Designing a nanobody against a cupin from the TACK group

The target is a cupin from the TACK group: MNVEIIPIKAKGRWHVVFREDEKWQCGIYVPENESLEDIKFLELHNAPELFILIKGKINLVLMDESGKVHEIPMEEGKLYIVQTWHNAYRPNGKEGIALVIERPDISTEYRNVNLSR

The starting nanobody, numbered sequentially along its chain, is: QVQLQESGGGLVQAGGSLRLSCAASGNDDSIIIMGWYRQAPGKERELVASIIIDGTTNYADSVKGRFTISRDNAKNTVYLQMNSLKPEDTAVYYCAAADNFFYTNGVVYESDFDYWGQGTQVTVSS

Co-folded model of the target and the binder:
Amino acid sequence: MNVEIIPIKAKGRWHVVFREDEKWQCGIYVPENESLEDIKFLELHNAPELFILIKGKINLVLMDESGKVHEIPMEEGKLYIVQTWHNAYRPNGKEGIALVIERPDISTEYRNVNLSR
Amino acid sequence: QVQLQESGGGLVQAGGSLRLSCAASGNDDSIIIMGWYRQAPGKERELVASIIIDGTTNYADSVKGRFTISRDNAKNTVYLQMNSLKPEDTAVYYCAAADNFFYTNGVVYESDFDYWGQGTQVTVSS
């Protein structure tokens, strides 16, 4: 029997815990931002990413095509398929850990933002 | 316009260490990617290491395991910790930066960088 058992532990902002060649990978994500105002950039990928809240609190921050910003407090038991400009924060710096599943070879575009109002 | 100021170069014995710093100023926008290039006499300039605002790093094969790039986003400052230095690391080291960036296939091109420092000399004696 061949099974790999990996404890979920934070290791910085992001680390990959498993990769199946060029097909898919999953990693542990802990946002460094602690408020909406801390977010200085957004990311856009050429493929969807799956986010799952594992522990604590994380707010997803999404920007739609019109430039409108949406905050989505993540909930346990829900899957979030992210396909637009995004980032995240841990409200007030509280613990927040997510699992992210993505393609290993995605392209990423970065955009500067100022969300302080 | 972004200005880049390198510091930390110098002369060091083989096997020694140096730490380079580069501070960016003059722009309200966050610097999305920062990096270090080097150019030895008679050679083309080459990427040494780069770091994106999200912490993603890239290293030249020749420096992996010996050099570590890091950044302080609040200060818009990038650092290059160079350990186990070899004479072939002798070069002028340039800081480079851009306030926009598109990352595809793990490749960072020299043309992705818009701002460049004046360079700092690193000399490794045998």

Nothing here has been assayed; every structure and every effect on binding is a model's prediction.

Step 1. Together, S30I, Y103R and T104S are computed to be strongly unfavorable. In the starting nanobody, Ser30 in CDR1 makes a backbone hydrogen bond to the target's Asn112, while in CDR3 Tyr103 pairs main chains with the target's Thr108, and Thr104 hydrogen-bonds to the target's Ser107. The variant cannot be placed reliably, so we cannot tell which mutation does the damage.

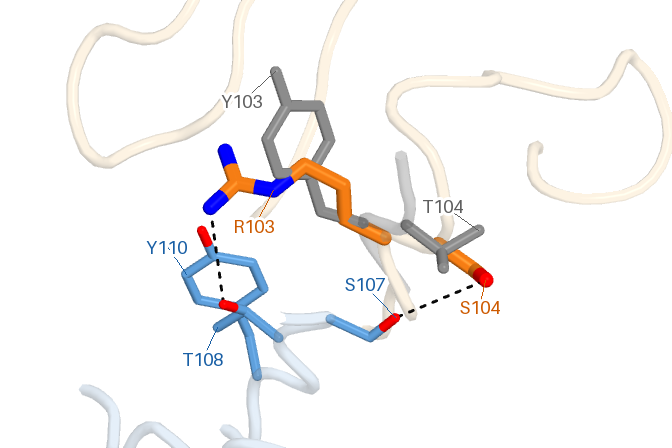
Y103R and T104S beside the target's Ser107, Thr108 and Tyr110, with old side chains in gray, new ones in orange and target residues in blue. The close-ups each come from a single predicted structure, whose polar contacts are dashed; a bond that most other predictions lack is treated as absent in the text.

Step 2. S30R, made alone on the starting design, is predicted to be very harmful. A long, charged side chain replaces the serine beside the target's Asn112, and no dependable pose emerges. Arginine could in principle keep the serine's backbone hydrogen bond, so that contact does not explain the result.

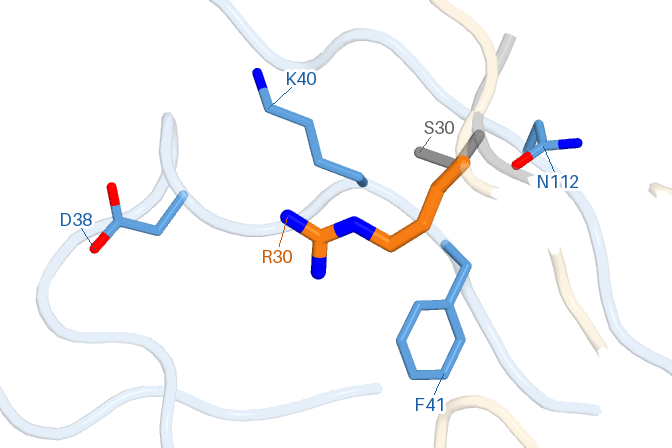
S30R with the target's Asp38, Lys40, Phe41 and Asn112.

Step 3. For I53Q, F102D and Y103L, the predicted effect is strongly negative, and the starting design stays. The binder's Ile53 rests on the target's Phe41, and its Phe102 lies along the target strand from Ser107 to Glu109, where its Tyr103 also pairs. Making hydrophobic contact residues polar may be costly, but the variant's pose is too uncertain to confirm it.

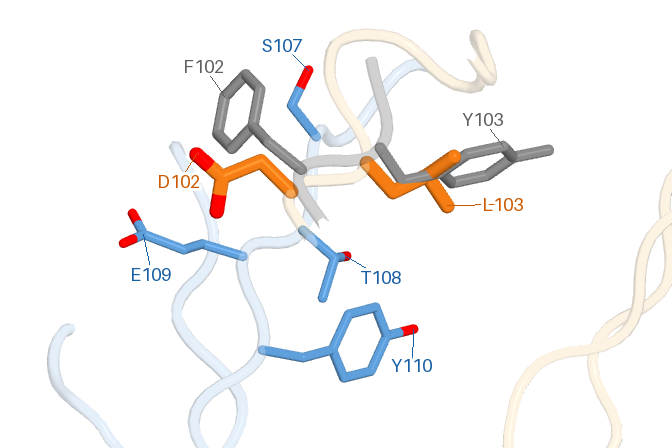
F102D and Y103L along target residues Ser107 to Tyr110.

Step 4. N105P is predicted to stabilize the complex and gives the best design so far. The binder's Asn105 only grazes the target's Asp105, whereas proline settles against both that residue and the target's Ile106. The ring may help through this packing or by stiffening CDR3. The gain comes even though the binder's Ile32 leaves the target's Asn112, and its Phe101 loses both packing and main-chain pairing with the target's Tyr110.

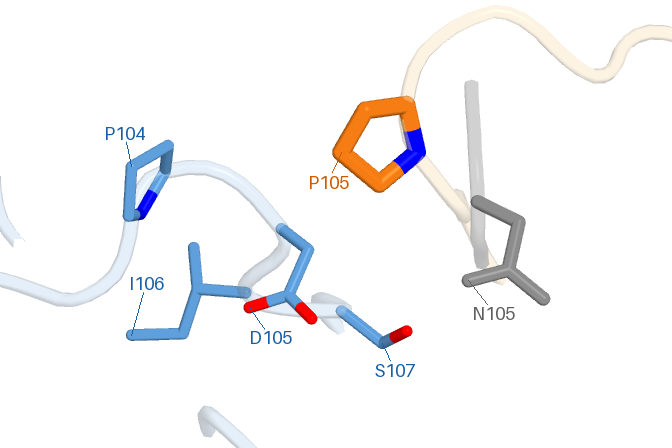
N105P next to the target's Pro104, Asp105, Ile106 and Ser107.

Step 5. Adding I52L, F102Y and T104S is computed to be unfavorable, so they are dropped. Each conservative replacement keeps its predecessor's contacts: Leu52 with the target's Tyr110, Tyr102 with the target's Ser107 to Glu109, and Ser104 with the target's Ser107. The contacts leave the loss unexplained, though small differences in shape or backbone preference could matter.

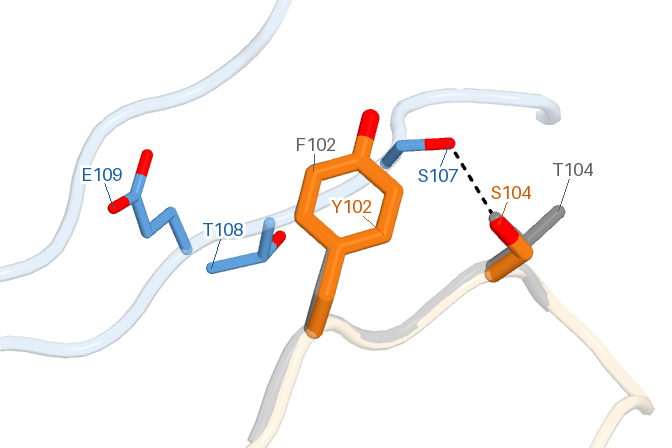
F102Y and T104S with the target's Ser107, Thr108 and Glu109.

Step 6. I52N, D54L and Y103D are predicted to destabilize the complex severely. In the best design so far, Ile52 leans on the target's Tyr110. The binder's Asp54 hydrogen-bonds to that tyrosine, lies against it and the target's Phe41, and makes a backbone hydrogen bond to the target's Arg13. With this CDR2 patch and the strand-pairing Tyr103 altered at once, no credible pose remains, and the blame cannot be divided.

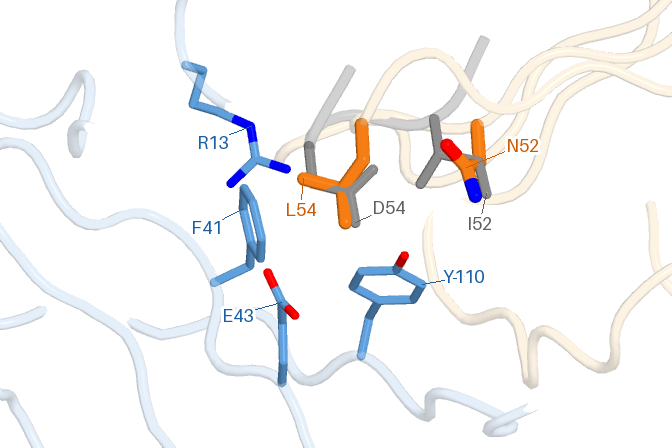
D54L and I52N near the target's Arg13, Phe41, Glu43 and Tyr110.

Step 7. F102I is predicted to be helpful and is carried forward with N105P. Phenylalanine spans the target's Ser107, Thr108 and Glu109, while isoleucine touches only Glu109. The binder also gives up hydrogen bonds from Asp99 to the target's Asn112 and from Thor104 to the target's Ser107, along with the contact of Pro105 with the target's Ile106. In exchange, its Asp54 gains a salt bridge with the target's Arg13. The smaller side chain may let the nanobody settle in a way that suits CDR2.

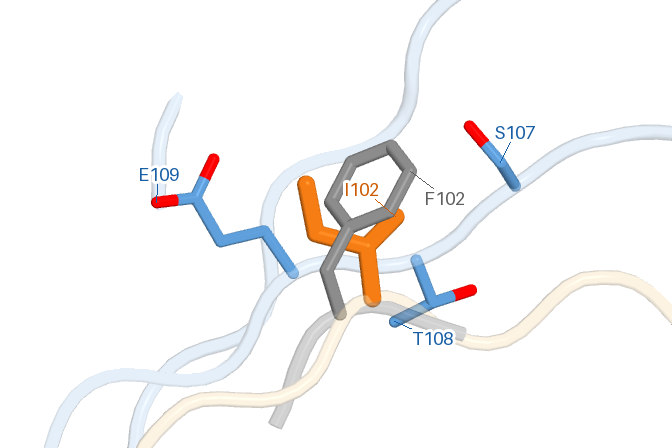
F102I beside the target's Ser107, Thr108 and Glu109.

Step 8. The predicted effect of S30R, I31F and Y109R is positive, and all three join the best design so far. Arg30 keeps the backbone hydrogen bond to the target's Asn112 and adds a further hydrogen bond to it. It also lies against the target's Lys40 and bonds to that residue's backbone. Binder positions 31 and 109 have no steady target contact before or after. It is tempting to credit the arginine, but the mutations arrive together, and S30R alone is predicted to be very harmful in the starting design, so context seems to matter.

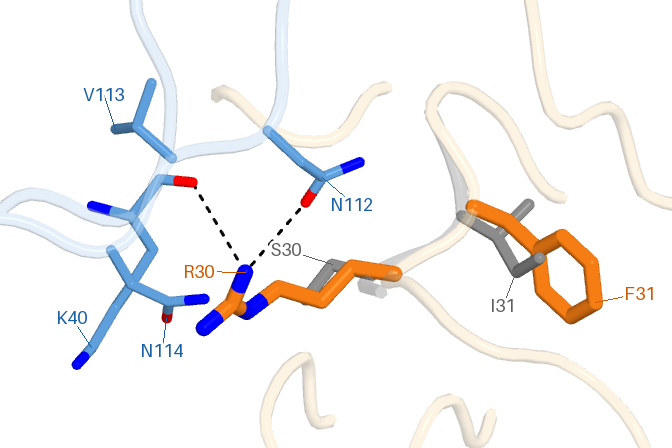
S30R and I31F with the target's Lys40, Asn112, Val113 and Asn114.

Step 9. I53D is computed to be highly unfavorable. The binder's Ile53 now sits against both Phe41 and Tyr110 of the target, and with aspartate there the model finds no convincing arrangement. A carboxylate is probably a poor partner for these rings, since it offers little hydrophobic surface and is costly to strip of water.

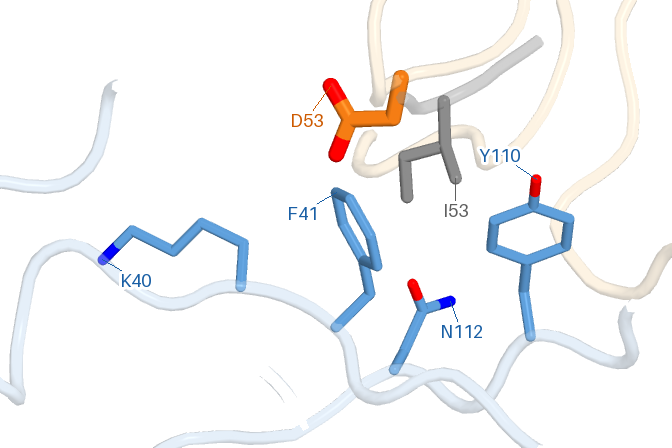
I53D among the target's Lys40, Phe41, Tyr110 and Asn112.

Step 10. R30L is predicted to be harmless but no improvement, so Arg30 stays. Leucine retains the backbone hydrogen bond to the target's Asn112, while losing the additional bond to it and the contacts with the target's Lys40. Those arginine contacts seem to be worth little on balance.

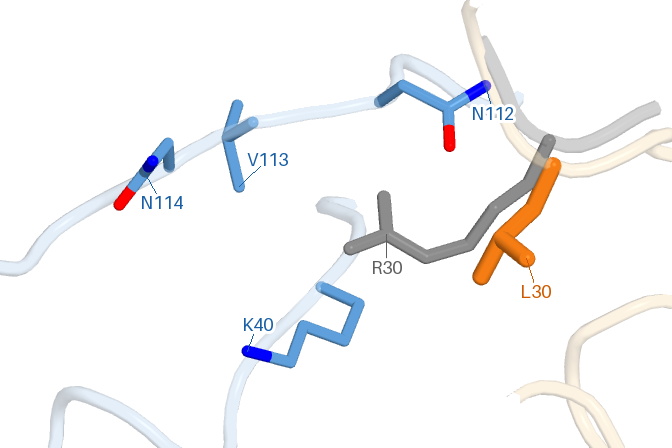
R30L near the target's Lys40 and Asn112 to Asn114.

Step 11. Combining I52R, I53V and Y103L has a strongly negative predicted effect. The mutations put a charge where the binder's Ile52 meets the target's Tyr110, shorten the side chain resting on the target's Phe41 and Tyr110, and remove the ring from the residue paired with the target's Thr108. Any of these could contribute, and there is no trustworthy pose to help distinguish them.

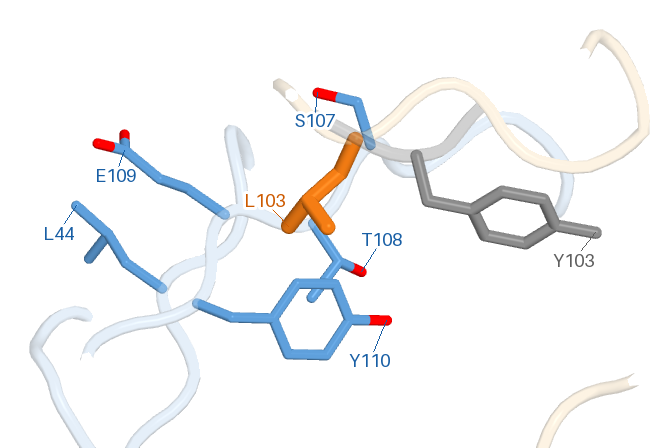
Y103L, laid onto the earlier design's pose, with the target's Leu44 and Ser107 to Tyr110.

Step 12. I53Y is predicted to destabilize the complex greatly. Tyrosine still contacts the target's Phe41 and Tyr110 and adds a hydrogen bond to its Glu43, and the binder's Ile32 now reaches Phe41 too. However, the binder's Asp54 stops packing against both rings, and its Arg30 loses the backbone hydrogen bond to the target's Asn112. The bulkier residue appears to win its contacts by displacing more valuable ones.

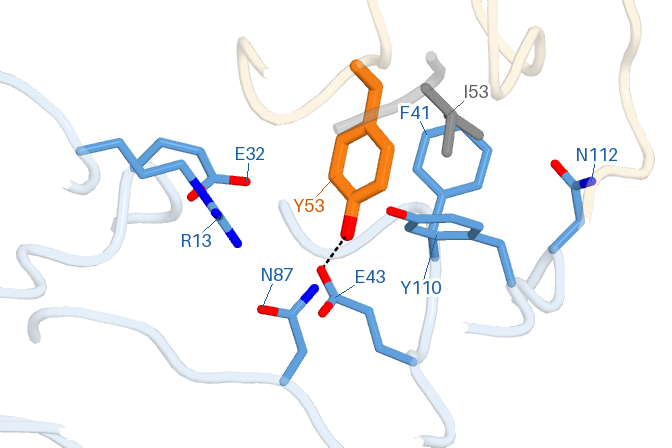
I53Y with surrounding target residues, including Arg13, Phe41, Glu43, Tyr110 and Asn112.

Step 13. D54S is computed to be unfavorable. Serine stays against the target's Phe41 and Tyr110 and removes a negative charge from beside its Glu43. But it forfeits the salt bridge and backbone hydrogen bond with the target's Arg13, as well as the hydrogen bond to Tyr110. The aspartate's polar interactions apparently outweigh the nearby repulsion.

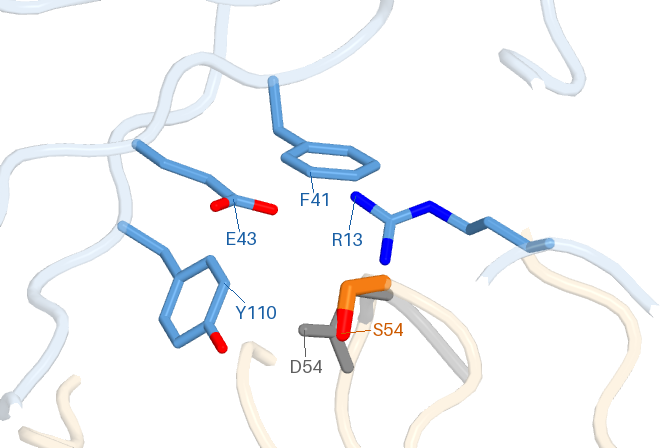
D54S beside the target's Arg13, Phe41, Glu43 and Tyr110.

Step 14. With Y103Q, the predicted effect is negative. Glutamine preserves the main-chain pairing with the target's Thr108 and even adds a hydrogen bond to the target's Tyr110, so the contacts do not account for the loss. Perhaps tyrosine, which favors extended backbone conformations, holds this part of CDR3 in shape better.

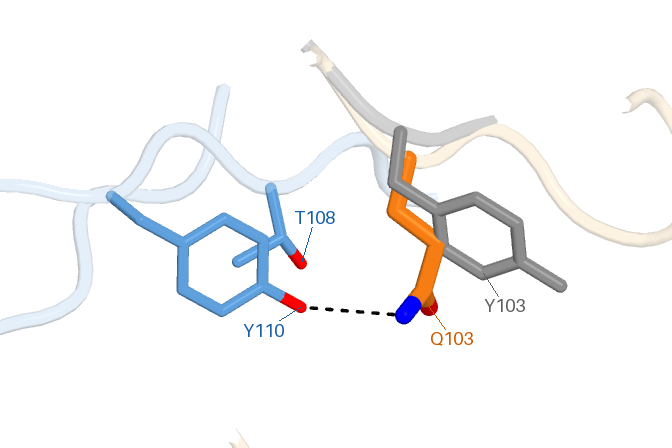
Y103Q with the target's Thr108 and Tyr110.

Step 15. I52S, D54Q and T104S together are predicted to be very harmful. The binder loses the hydrophobic side chain of Ile52 at the target's Tyr110 and the charge that pairs with the target's Arg13, and it can no longer be positioned with confidence. Its Thr104 by now only brushes the target's Ser107, which makes the CDR2 mutations the likelier cause, although none is isolated here.

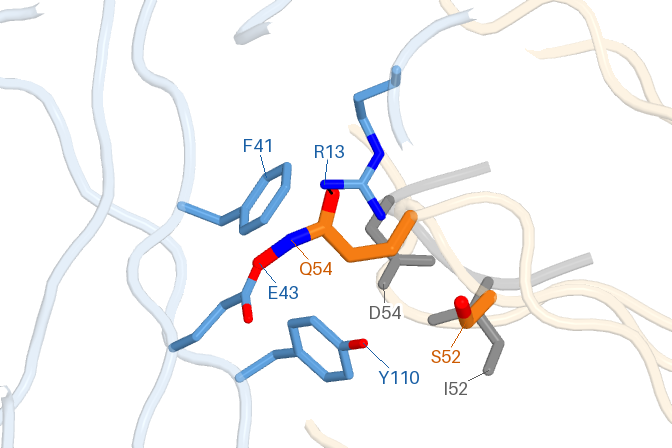
D54Q and I52S near the target's Arg13, Phe41, Glu43 and Tyr110.

Step 16. The reversion R30S is computed to be about neutral, and Arg30 is retained. Like leucine, serine keeps only the backbone hydrogen bond to the target's Asn112. This suggests that the gain in step 8 owes more to I31F, Y109R or both, by some route the contacts do not reveal.

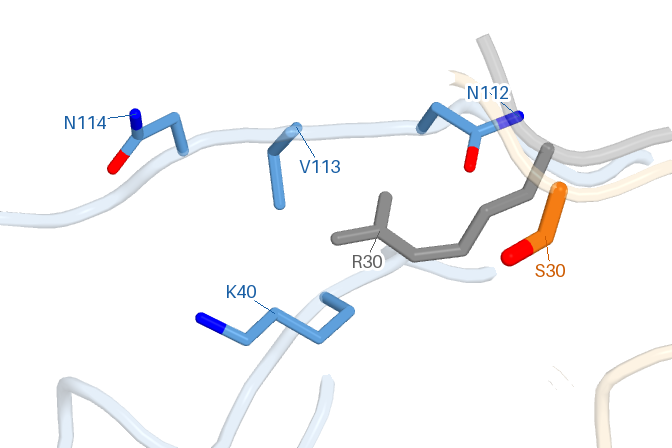
R30S with the target's Lys40 and Asn112 to Asn114.

Step 17. F101I leaves predicted binding essentially unchanged and is not adopted. The binder's Phe101 only skims the target's Thr108, Glu109 and Tyr110, whereas isoleucine rests against Tyr110. The added contact brings no clear benefit, so either hydrophobic side chain seems acceptable here.

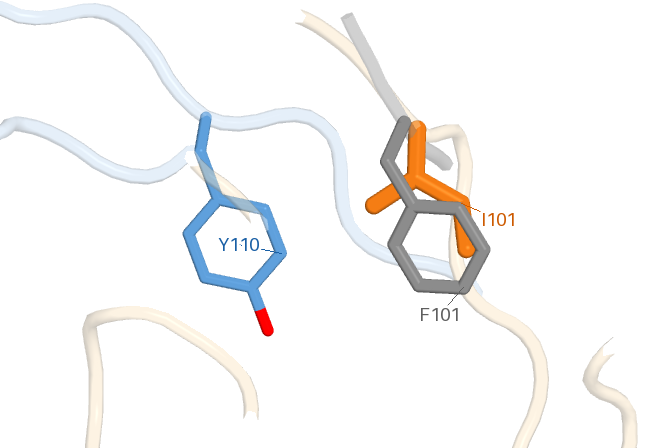
I101 and the phenylalanine it replaces in F101I, beside the target's Tyr110.

Step 18. I53A is computed to be strongly unfavorable. Alanine still touches the target's Phe41 but no longer reaches its Tyr110. The binder's Thr104 regains its hydrogen bond to the target's Ser107, but the target's Asn112 loses its packing with the binder's Asp29 and a hydrogen bond from its Arg30. Taken with the aspartate and tyrosine variants, this suggests that position 53 needs both hydrophobicity and a particular size.

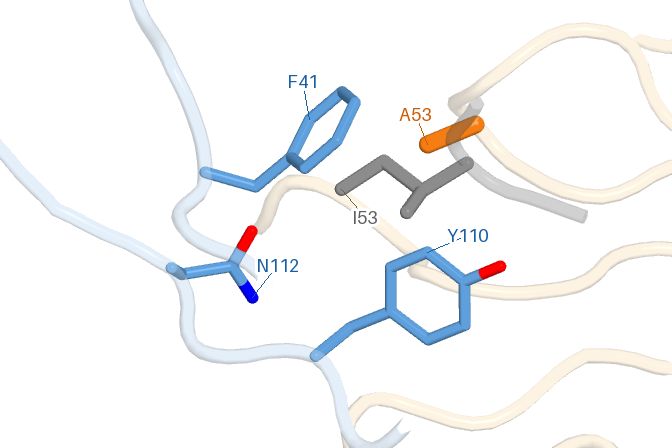
I53A with the target's Phe41, Tyr110 and Asn112.

The best design overall comes from step 8 and carries S30R, I31F, F102I, N105P and Y109R. It is computed to be far more favorable than the start, and its interface is predicted with confidence.

Its sequence is: QVQLQESGGGLVQAGGSLRLSCAASGNDDRFIIMGWYRQAPGKERELVASIIIDGTTNYADSVKGRFTISRDNAKNTVYLQMNSLKPEDTAVYYCAAADNFIYTPGVVRESDFDYWGQGTQVTVSS

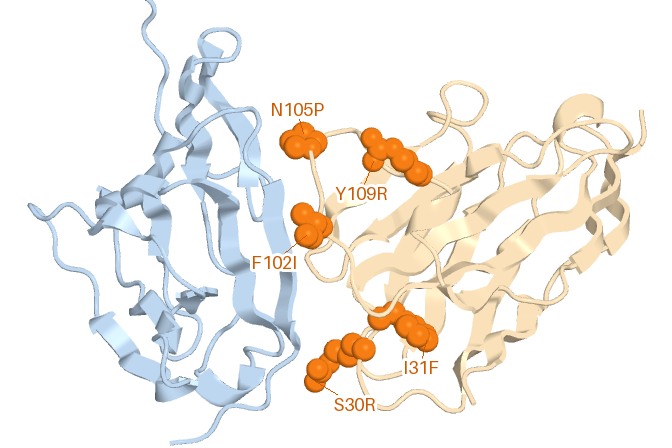
The whole final complex, with the target in pale blue, the binder in pale orange and the side chains that differ from the start as orange spheres.

Against this target, the predictions favor a close hydrophobic fit to Phe41 and Tyr110, with polar contacts around it. The binder's Ile53 contacts both rings, and its Ile32 and Ile52 also lean on the tyrosine. Position 53 appears to need a medium-sized aliphatic side chain, since a charged, a larger and a much smaller residue are each predicted to be very harmful. At binder position 54, aspartate is favored, probably because it engages the target's Arg13 and Tyr110, despite the target's nearby Glu43. Ile52 is prudent to keep, though it is only ever changed alongside other residues.

In CDR3, the predictions favor tyrosine at 103, paired through its main chain with the target's Thr108, together with isoleucine over phenylalanine at 102 and proline over asparagine at 105. Position 101 accepts phenylalanine or isoleucine. In CDR1, Asp29 and the backbone hydrogen bond at position 30 hold the target's Asn112, and in the final design arginine, leucine and serine serve about equally at 30. The binder's Phe31 and Arg109 are worth retaining, although their separate roles are unresolved. Above all, the predictions argue against disturbing the fit of CDR2, or assuming that an extra hydrogen bond must improve a design.